# Side-chain swaps in an antibody Fv against an acyl carrier protein

The target was an acyl carrier protein from Micromonosporaceae. The site centred on a helical face with exposed hydrophobic side chains, bordered by acidic residues and loops. All structures and binding effects described here, however plausible, were computed and not measured.

Target sequence: MSTDELLALIAAGIADVTGRPAPALTVDADLAALGLDSLQALELVAWAEERLRVRVPDEELATIRSIGDLSGVLAARLPAGTP

Starting Fv: VH: QVQLPESGPRLVKPSETLSLTCSVSGESISSGNKIWTWIRQHPGKGLEWIGNILSGGRAIYSPSLKTRLTISIDTSKNQFYLRLNSATAADTAVYYCARMIRVEVDGTLQLHGMDVWGQGTTVTVSS VL: DIVMTQSPLSLPVTPGEPASISCRSSQSFVKSDGNSHADWYLQKPGQSPQLLIYLASNRASGVPDRFSGSGSGTYFTLKISRVEAEDVGVYYCMQLGIAFITFGQGTKVEIK

Backbone model:
């Protein structure tokens, strides 16, 4: 899965947990600056985990602040070699 | 009126599994904007967070307990559960379930802590 | 790991006098409004804990206005402007991150 595909997935997840279309995402954008609280951030991770069929370790969830952090922890759990 | 009674055996033998149920009444456990929580309190000690579960089933565990711990939810029964394997005397405590919700603060919904708690159930692990 | 440190751990008080409890965290999740958030709970003798303050400074429903919370970042304070006998119990601060919840050790408030 490419970086662009993962960002598109995250944007769909933000729309799902907030009920509104996601703004344009950049890797630098903080989840809190996008208006997500801690529960919505956790819901977003859980939403993405289910669709990607991965599980992010709980201690790595505690480190997430930005879209880039979220995409990074998800990508690290995906199978290697999917260009 | 939302209520969260805890239930399960009061006495557990060492090495057995500690199992508790939290029954949610007064609302659907599957409604969004909530986290369902287990907390315990050892005799004479403070509160210790055990873990959370979202309505969709994603659980988060305290690092100190995660190797022995399972938290699960059954939306059809409006219940969530605690299983703690390989119990020891150190697991003797009062066990609480609790709910966290979003509330409106200054025109926005903000997550806060546990606004509803169960009465607590004492579990003793003893040989 | 997030650590929440309360001070003091024991607080003998005289009714009618003010009381103050502090809580320091090792880390926090900062919201878009620039505030970090902690909750305060009171556990009266023989009772389940009850929410007093959420998001550092908001009183929960039914909590008397003599209770106030303040703070941001990693340092938070609960104040009781005039302690009453019914205020005895153990006070806990709590912080919620994305994943983990952490309670302070508790502050036992009792009448001198």
């Amino acid at each position: 899965m490419s970086t662009d595909e993962l960002l598109a997935l995250i944007a769909a997840g933000i729309a799902d947990v907030t009920g509104r279309p996601a703004p344009a995402l950049t890797v630098d954008a903080d989840l809190a600056a996008l208006g997500l609280d801690s529960l919505q951030a956790l819901e977003l991770v859980a939403w993405a985990e289910e669709r990607l069929r991965v599980r992010v370790p709980d201690e790595e969830l505690a480190t997430i602040r930005s879209i880039g952090d979220l995409s990074g922890v998800l990508a690290a759990r995906l199978p290697a070699g999917t260009p | 009126q939302v209520q969260l009674p805890e239930s399960g055996p009061r006495l557990v033998k060492p090495s057995e599994t500690l199992s508790l149920t939290c029954s949610v009444s007064g609302e659907s456990i599957s409604s969004g904007n909530k986290i369902w929580t287990w907390i315990r309190q050892h005799p004479g000690k403070g509160l210790e967070w055990i873990g959370n579960i979202l309505s969709g089933g994603r659980a988060i565990y305290s690092p100190s307990l995660k190797t022995r711990l399972t938290i699960s939810i059954d939306t059809s029964k409006n219940q969530f559960y605690l299983r703690l394997n390989s119990a020891t005397a150190a697991d003797t405590a009062v066990y609480y379930c609790a709910r966290m919700i979003r509330v409106e603060v200054d025109g926005t919904l903000q997550l806060h802590g546990m606004d509803v708690w169960g009465q607590g159930t004492t579990v003793t692990v003893s040989s | 790991d997030i650590v929440m440190t309360q001070s003091p751990l024991s607080l003998p008080v005289t009714p009618g006098e003010p009381a103050s409890i502090s809580c320091r965290s090792s880390q926090s999740f900062v919201k878009s409004d620039g505030n970090s958030h902690a909750d305060w709970y009171l556990q009266k003798p023989g009772q389940s804990p009850q929410l007093l303050i959420y998001l550092a400074s908001n009183r929960a429903s039914g909590v008397p206005d003599r209770f106030s919370g303040s703070g941001s970042g990693t340092y938070f304070t609960l104040k009781i402007s005039r302690v009453e006998a019914e205020d005895v119990g153990v006070y806990y601060c709590m912080q919620l991150g994305i994943a983990f919840i952490t309670f302070g050790q508790g502050t036992k408030v009792e009448i001198k």

Residues are numbered sequentially along each chain. Antibody residues are labelled heavy or light, and all others belong to the target. Each variant was built on and compared with the reference, the best design up to that point.

Variant 1. Heavy R58A/light I98K replaced an arginine that formed salt bridges with Glu49 and Asp58 and an isoleucine that packed against Ala41 and Ile64. Predicted affinity was much lower, and no reliable complex emerged. Losing the salt bridges or placing a charge in a hydrophobic patch could each have been responsible.

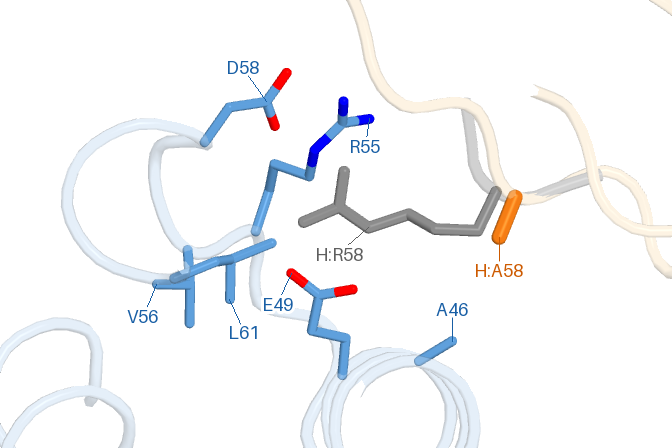
Heavy R58A is overlaid on the earlier pose near Glu49 and Asp58, with the old side chain gray, the new one orange and target residues blue. The close-ups each come from a single predicted structure, whose polar contacts are dashed; the text counts only contacts that most of the models share.

Variant 2. Heavy R58T/I60Y/L111F changed the same arginine, an isoleucine lying against Leu42 and Asp58, and a leucine touching Leu39. The combination was predicted to be very harmful, leaving the binding mode uncertain. Threonine could not have kept the salt bridges, and the aromatic rings may have added crowding.

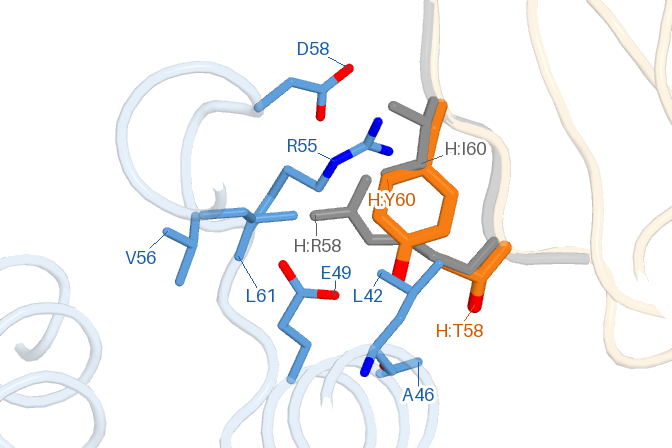
Heavy R58T/I60Y is overlaid on the earlier pose beside Leu42, Glu49 and Asp58.

Variant 3. In heavy N33V/light A99M, the original asparagine grazed Leu39 and Glu43, and the alanine contacted Leu61 and Ala62. Predicted binding was reduced. Light Met99 retained only Leu61, and the Fv shifted, breaking backbone hydrogen bonds from heavy Ala59 to Arg55 and heavy Tyr61 to Asp58. Methionine may have needed more room than was available.

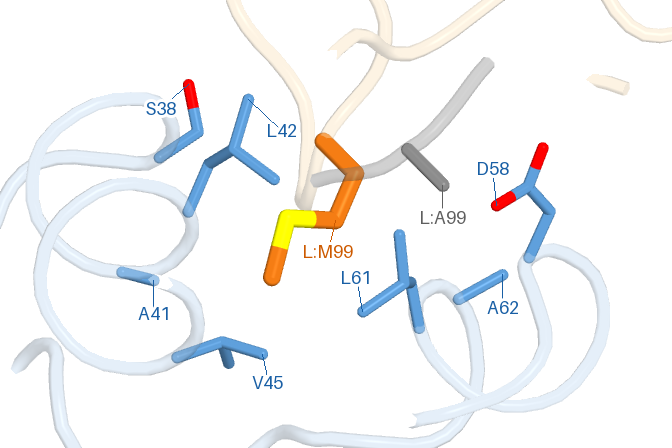
Light A99M is shown near Leu61 and Ala62.

Variant 4. Heavy Y61L/L111R altered a tyrosine whose backbone bonded to Asp58 and the leucine beside Leu39. The pair was predicted to be harmless, without a gain. Both contacts survived, probably because the first needed no particular side chain and arginine's aliphatic stem could stand in for leucine.

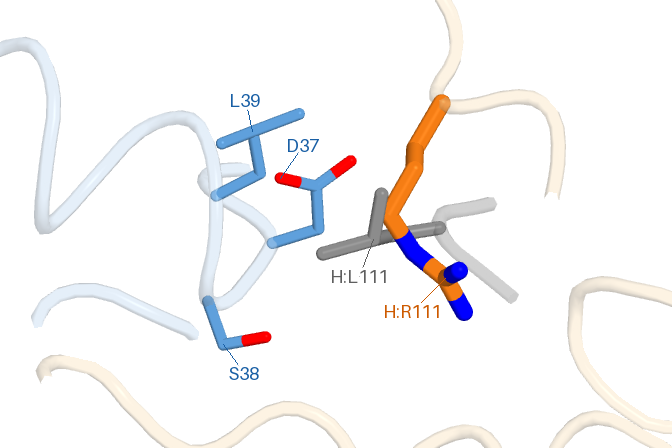
Heavy L111R is shown beside Asp37, Ser38 and Leu39.

Variant 5. Heavy L54S/L111W exchanged leucines that rested on Leu42 and Glu43 and on Leu39, respectively. Predicted affinity was far lower, with no dependable placement of the Fv. Serine probably left Leu42 poorly covered, although the bulk of tryptophan could also have contributed.

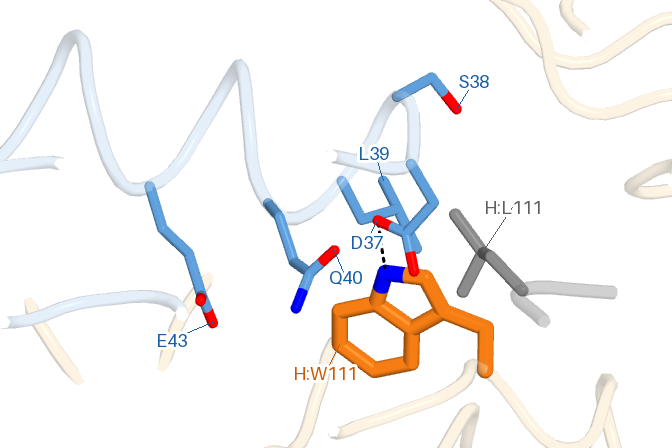
Heavy L111W is shown near Leu39 and Gln40.

Variant 6. Heavy I35L/light A38L changed an isoleucine in contact with Leu39 and an alanine with no steady target contact. Predicted binding was improved, and this variant became the reference. Heavy Leu35 kept Leu39, while light Leu38 remained off the target. Light Ser32 gained packing on Ala32, and light His37 packed against and hydrogen-bonded to Ser38, suggesting an indirect adjustment of the loops.

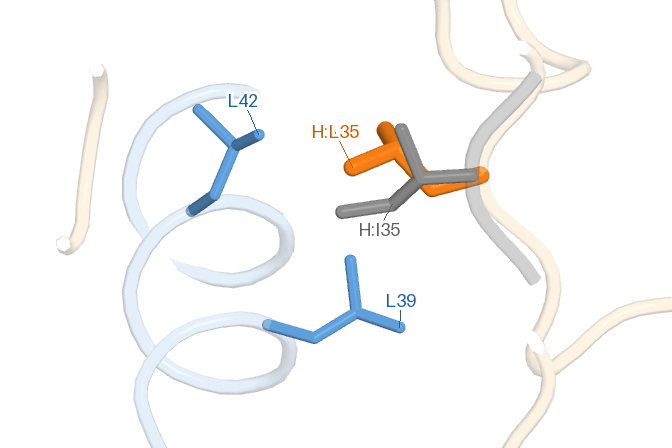
Heavy I35L is shown beside Leu39 and Leu42.

Variant 7. Heavy L54M/light S32V/L96N replaced residues that contacted Leu42 and Glu43, Ala32, and Ser38, respectively. The set was predicted to be harmful. Heavy Met54 additionally reached Ala46 and light Val32 made a backbone bond with Ala32, but light Asn96 only brushed Ser38. Light His37 lost Ser38 and light Ile98 lost Ala41, which may have outweighed the gains.

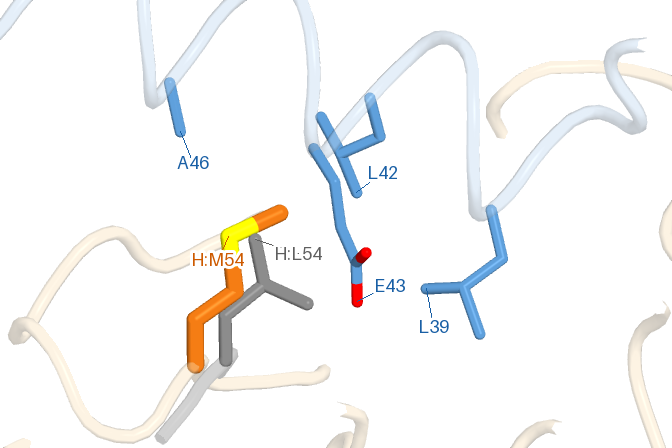
Heavy L54M is shown near Leu42, Glu43 and Ala46.

Variant 8. Heavy L54S/I60K substituted two hydrophobic residues that shared Leu42 and also touched Glu43 and Asp58, respectively. Predicted binding was greatly reduced, and the complex could not be modelled with confidence. Although lysine might have paired with Asp58, the hydrophobic cover over Leu42 appeared to matter more.

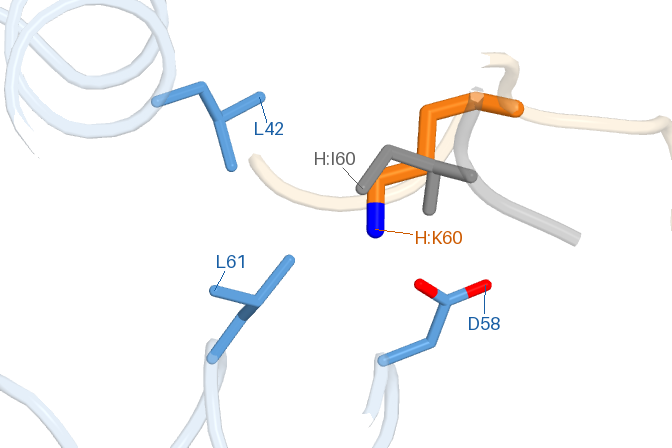
Heavy I60K is shown beside Leu42, Asp58 and Leu61.

Variant 9. Heavy R58I/light A99L removed the arginine bridging Glu49 and Asp58 and enlarged the alanine against Leu61. Predicted affinity was again much lower, and the pose was unresolved. All three replacements of heavy Arg58 had now coincided with large losses, implicating its salt bridges, though none was tested alone.

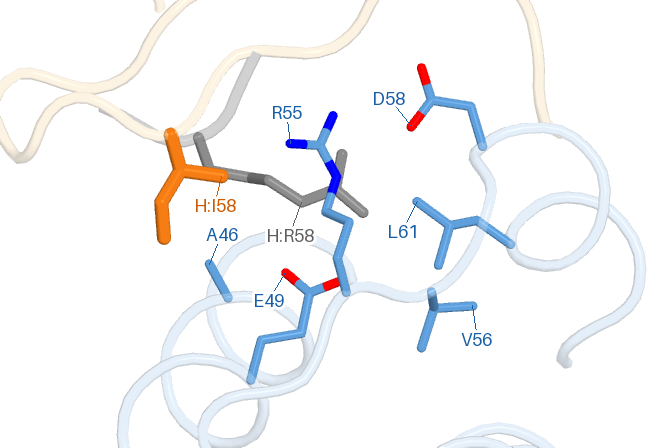
Heavy R58I is overlaid on the earlier pose near Glu49, Arg55 and Asp58.

Variant 10. Heavy N33D/R102K changed the asparagine at the edge of Leu39 and Glu43 and an arginine that touched Leu39 and paired with Asp37 and Glu43. These swaps were predicted to be harmful. Heavy Lys102 kept the Asp37 salt bridge but not the Glu43 one, and light His37 lost its Ser38 bond. Heavy Asp33 may also have been repelled by Glu43.

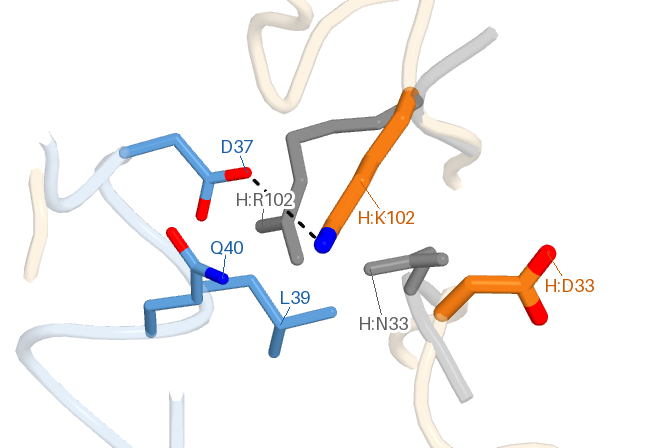
Heavy R102K/N33D is shown near Asp37, Leu39 and Gln40, with the old binder overlaid on the new pose.

Variant 11. Light H37Y/I98M replaced a histidine that touched Asp37 and bonded to Ser38, together with the isoleucine on Ala41 and Ile64. Predicted binding was essentially unchanged. Light Tyr37 packed on Ser38 without the hydrogen bond, and light Met98 kept both isoleucine contacts, so preserved packing apparently sufficed.

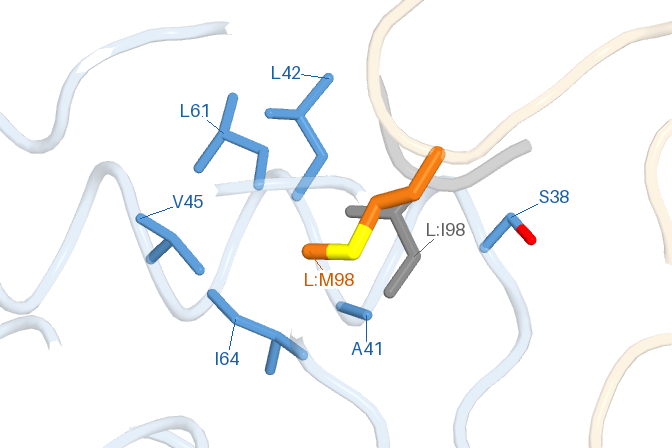
Light I98M is shown among Ala41, Leu42, Val45 and Ile64.

Variant 12. Light L96H/I98T put more polar residues in place of the leucine on Ser38 and the isoleucine on Ala41 and Ile64. The change was predicted to be severely harmful. Light His96 and light Thr98 merely grazed Ser38 and Ala62, respectively, and light His37 lost Ser38. Threonine was probably too short and polar for the hydrophobic patch.

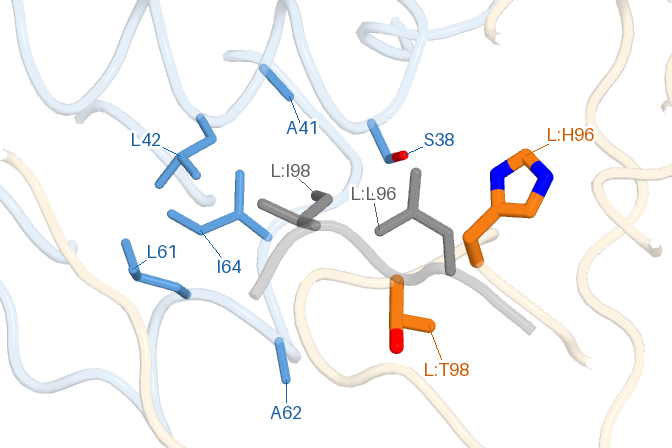
Light I98T/L96H is shown near Ser38, Ala41 and Ile64.

Variant 13. Heavy R102K/light D33S/I98A altered the arginine paired with Asp37 and Glu43, an aspartate skimming Ala32, and the same isoleucine. Predicted affinity was lower. The Fv moved, heavy Lys102 bonded to Glu43 and the Val17 backbone, and heavy Leu54 left Leu42. Light Ala98 scarcely reached the target, so loss of a hydrophobic anchor may have allowed the shift.

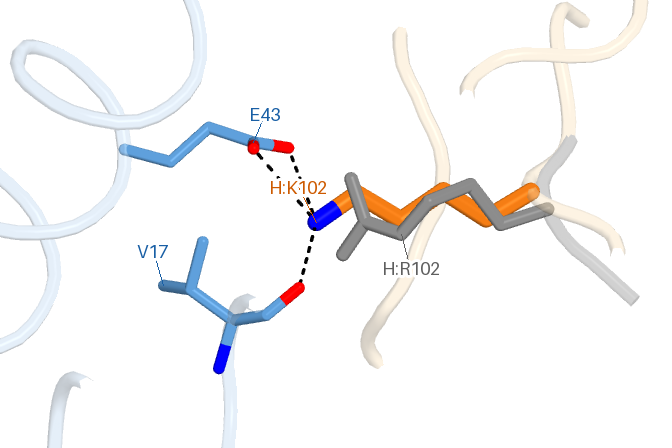
Heavy R102K is shown near Val17 and Glu43, with the old binder overlaid on the new pose.

Variant 14. Heavy L109S/light D33Y changed two residues with marginal contacts, the leucine to Asp37 and Gln40 and the aspartate to Ala32. The pair was predicted to be helpful and became the reference. Heavy Ser109 hydrogen-bonded to Asp37, while light Tyr33 spread across Ala32, Asp37, Ser38 and Ala41. The new bond, broader packing and removal of a negative charge near an acidic surface could all have contributed.

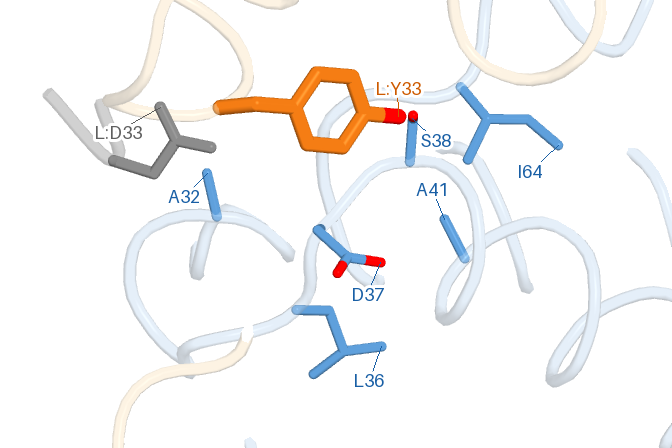
Light D33Y is shown near Ala32, Asp37, Ser38 and Ala41, with the old binder overlaid on the new pose.

Variant 15. Heavy R102Q/S109L/light I98M replaced the arginine paired with Asp37 and Glu43, the serine bonded to Asp37, and the isoleucine, which now contacted Ala41, Leu61 and Ala62. Predicted affinity stayed about the same. Heavy Gln102 hydrogen-bonded to Asp37, heavy Leu109 lost that bond, and light Met98 reached Ala41, Leu42, Val45 and Ile64. Better hydrophobic packing may have offset the polar losses.

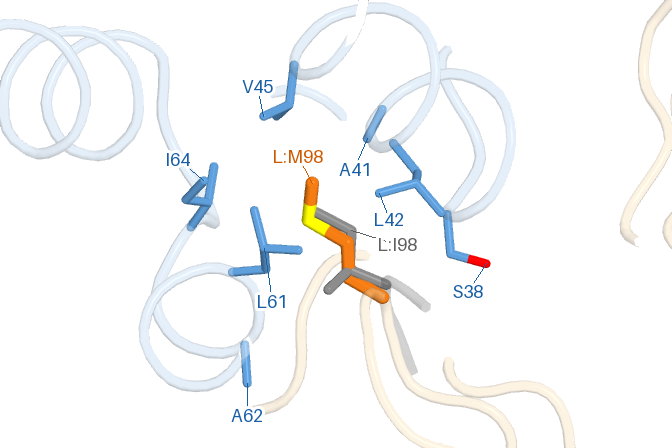
Light I98M is shown with Ala41, Leu42, Val45 and Ile64.

Variant 16. Light L96T/G97Q changed two residues that lay at the margin of Ser38. Predicted binding was reduced. The backbone of light Thr96 bonded to Ser38 and light Gln27 bonded to Arg65, but heavy Ile60 left Leu42 and heavy Ala59 lost its Arg55 bond. Replacing glycine may have reshaped the loop at the heavy chain's expense.

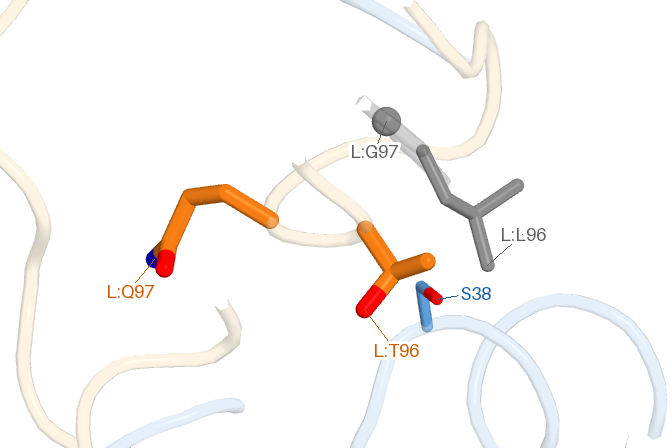
Light L96T/G97Q is shown beside Ser38.

Variant 17. Heavy G32S/R102S/light I98M replaced a glycine without steady contact, the arginine paired with Asp37 and Glu43, and the isoleucine on Ala41, Leu61 and Ala62. Predicted affinity was higher, and this variant became the reference. Heavy Ser32 brushed Glu43, heavy Ser102 hydrogen-bonded to Asp37, and light Met98 packed against Ala41, Leu42, Val45, Leu61 and Ile64. Methionine had also appeared in two variants with no predicted gain, so it could not be given sole credit.

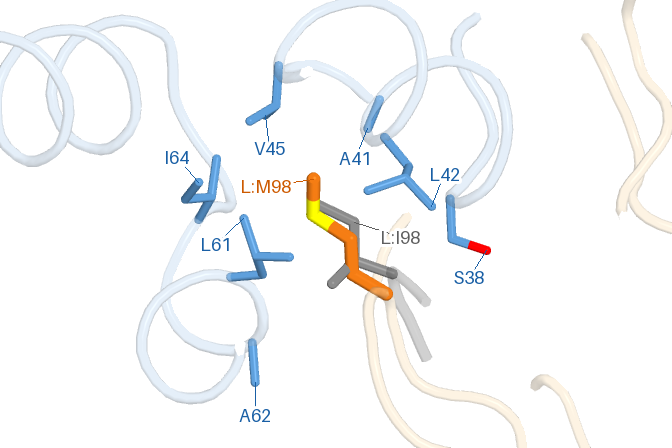
Light I98M is shown among Ala41, Leu42, Val45, Leu61 and Ile64.

Variant 17 was the best design overall, with a confidently modelled interface and predicted binding far better than at the start. It carried heavy G32S/I35L/R102S/L109S and light D33Y/A38L/I98M.

Final Fv: VH: QVQLPESGPRLVKPSETLSLTCSVSGESISSSNKLWTWIRQHPGKGLEWIGNILSGGRAIYSPSLKTRLTISIDTSKNQFYLRLNSATAADTAVYYCARMISVEVDGTSQLHGMDVWGQGTTVTVSS VL: DIVMTQSPLSLPVTPGEPASISCRSSQSFVKSYGNSHLDWYLQKPGQSPQLLIYLASNRASGVPDRFSGSGSGTYFTLKISRVEAEDVGVYYCMQLGMAFITFGQGTKVEIK

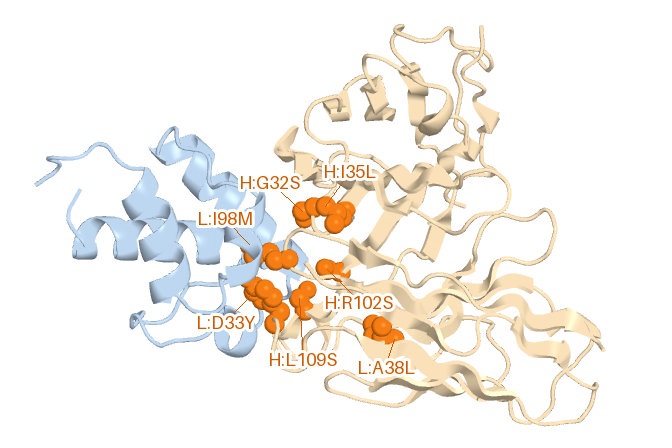
The final complex is shown with the target pale blue, the binder pale orange and side chains that differ from the start as orange spheres.

The predictions favored a hydrophobic centre with polar contacts around it, although no swap was tested alone. The centre comprised heavy Leu35 and Leu111 on Leu39, heavy Leu54 and Ile60 on Leu42, and a sizeable nonpolar residue at light 98, methionine or isoleucine, against Ala41 and its neighbors. At one edge, heavy Arg58 bridged Glu49 and Asp58, supported by adjacent backbone bonds and by heavy Lys66 pairing with Glu59. At the other, Asp37 was suited by small hydrogen-bond donors at heavy 102 and 109, with light Tyr33 packing alongside; a positive charge at heavy 102 was dispensable.

The predictions argued against replacing heavy Arg58, putting serine at heavy 54, or using small or charged residues at light 98. With less certainty, they also disfavored enlarging light Ala99, polar residues at light 96, lysine at heavy 102, lysine or tyrosine at heavy 60, and aromatic rings at heavy 111.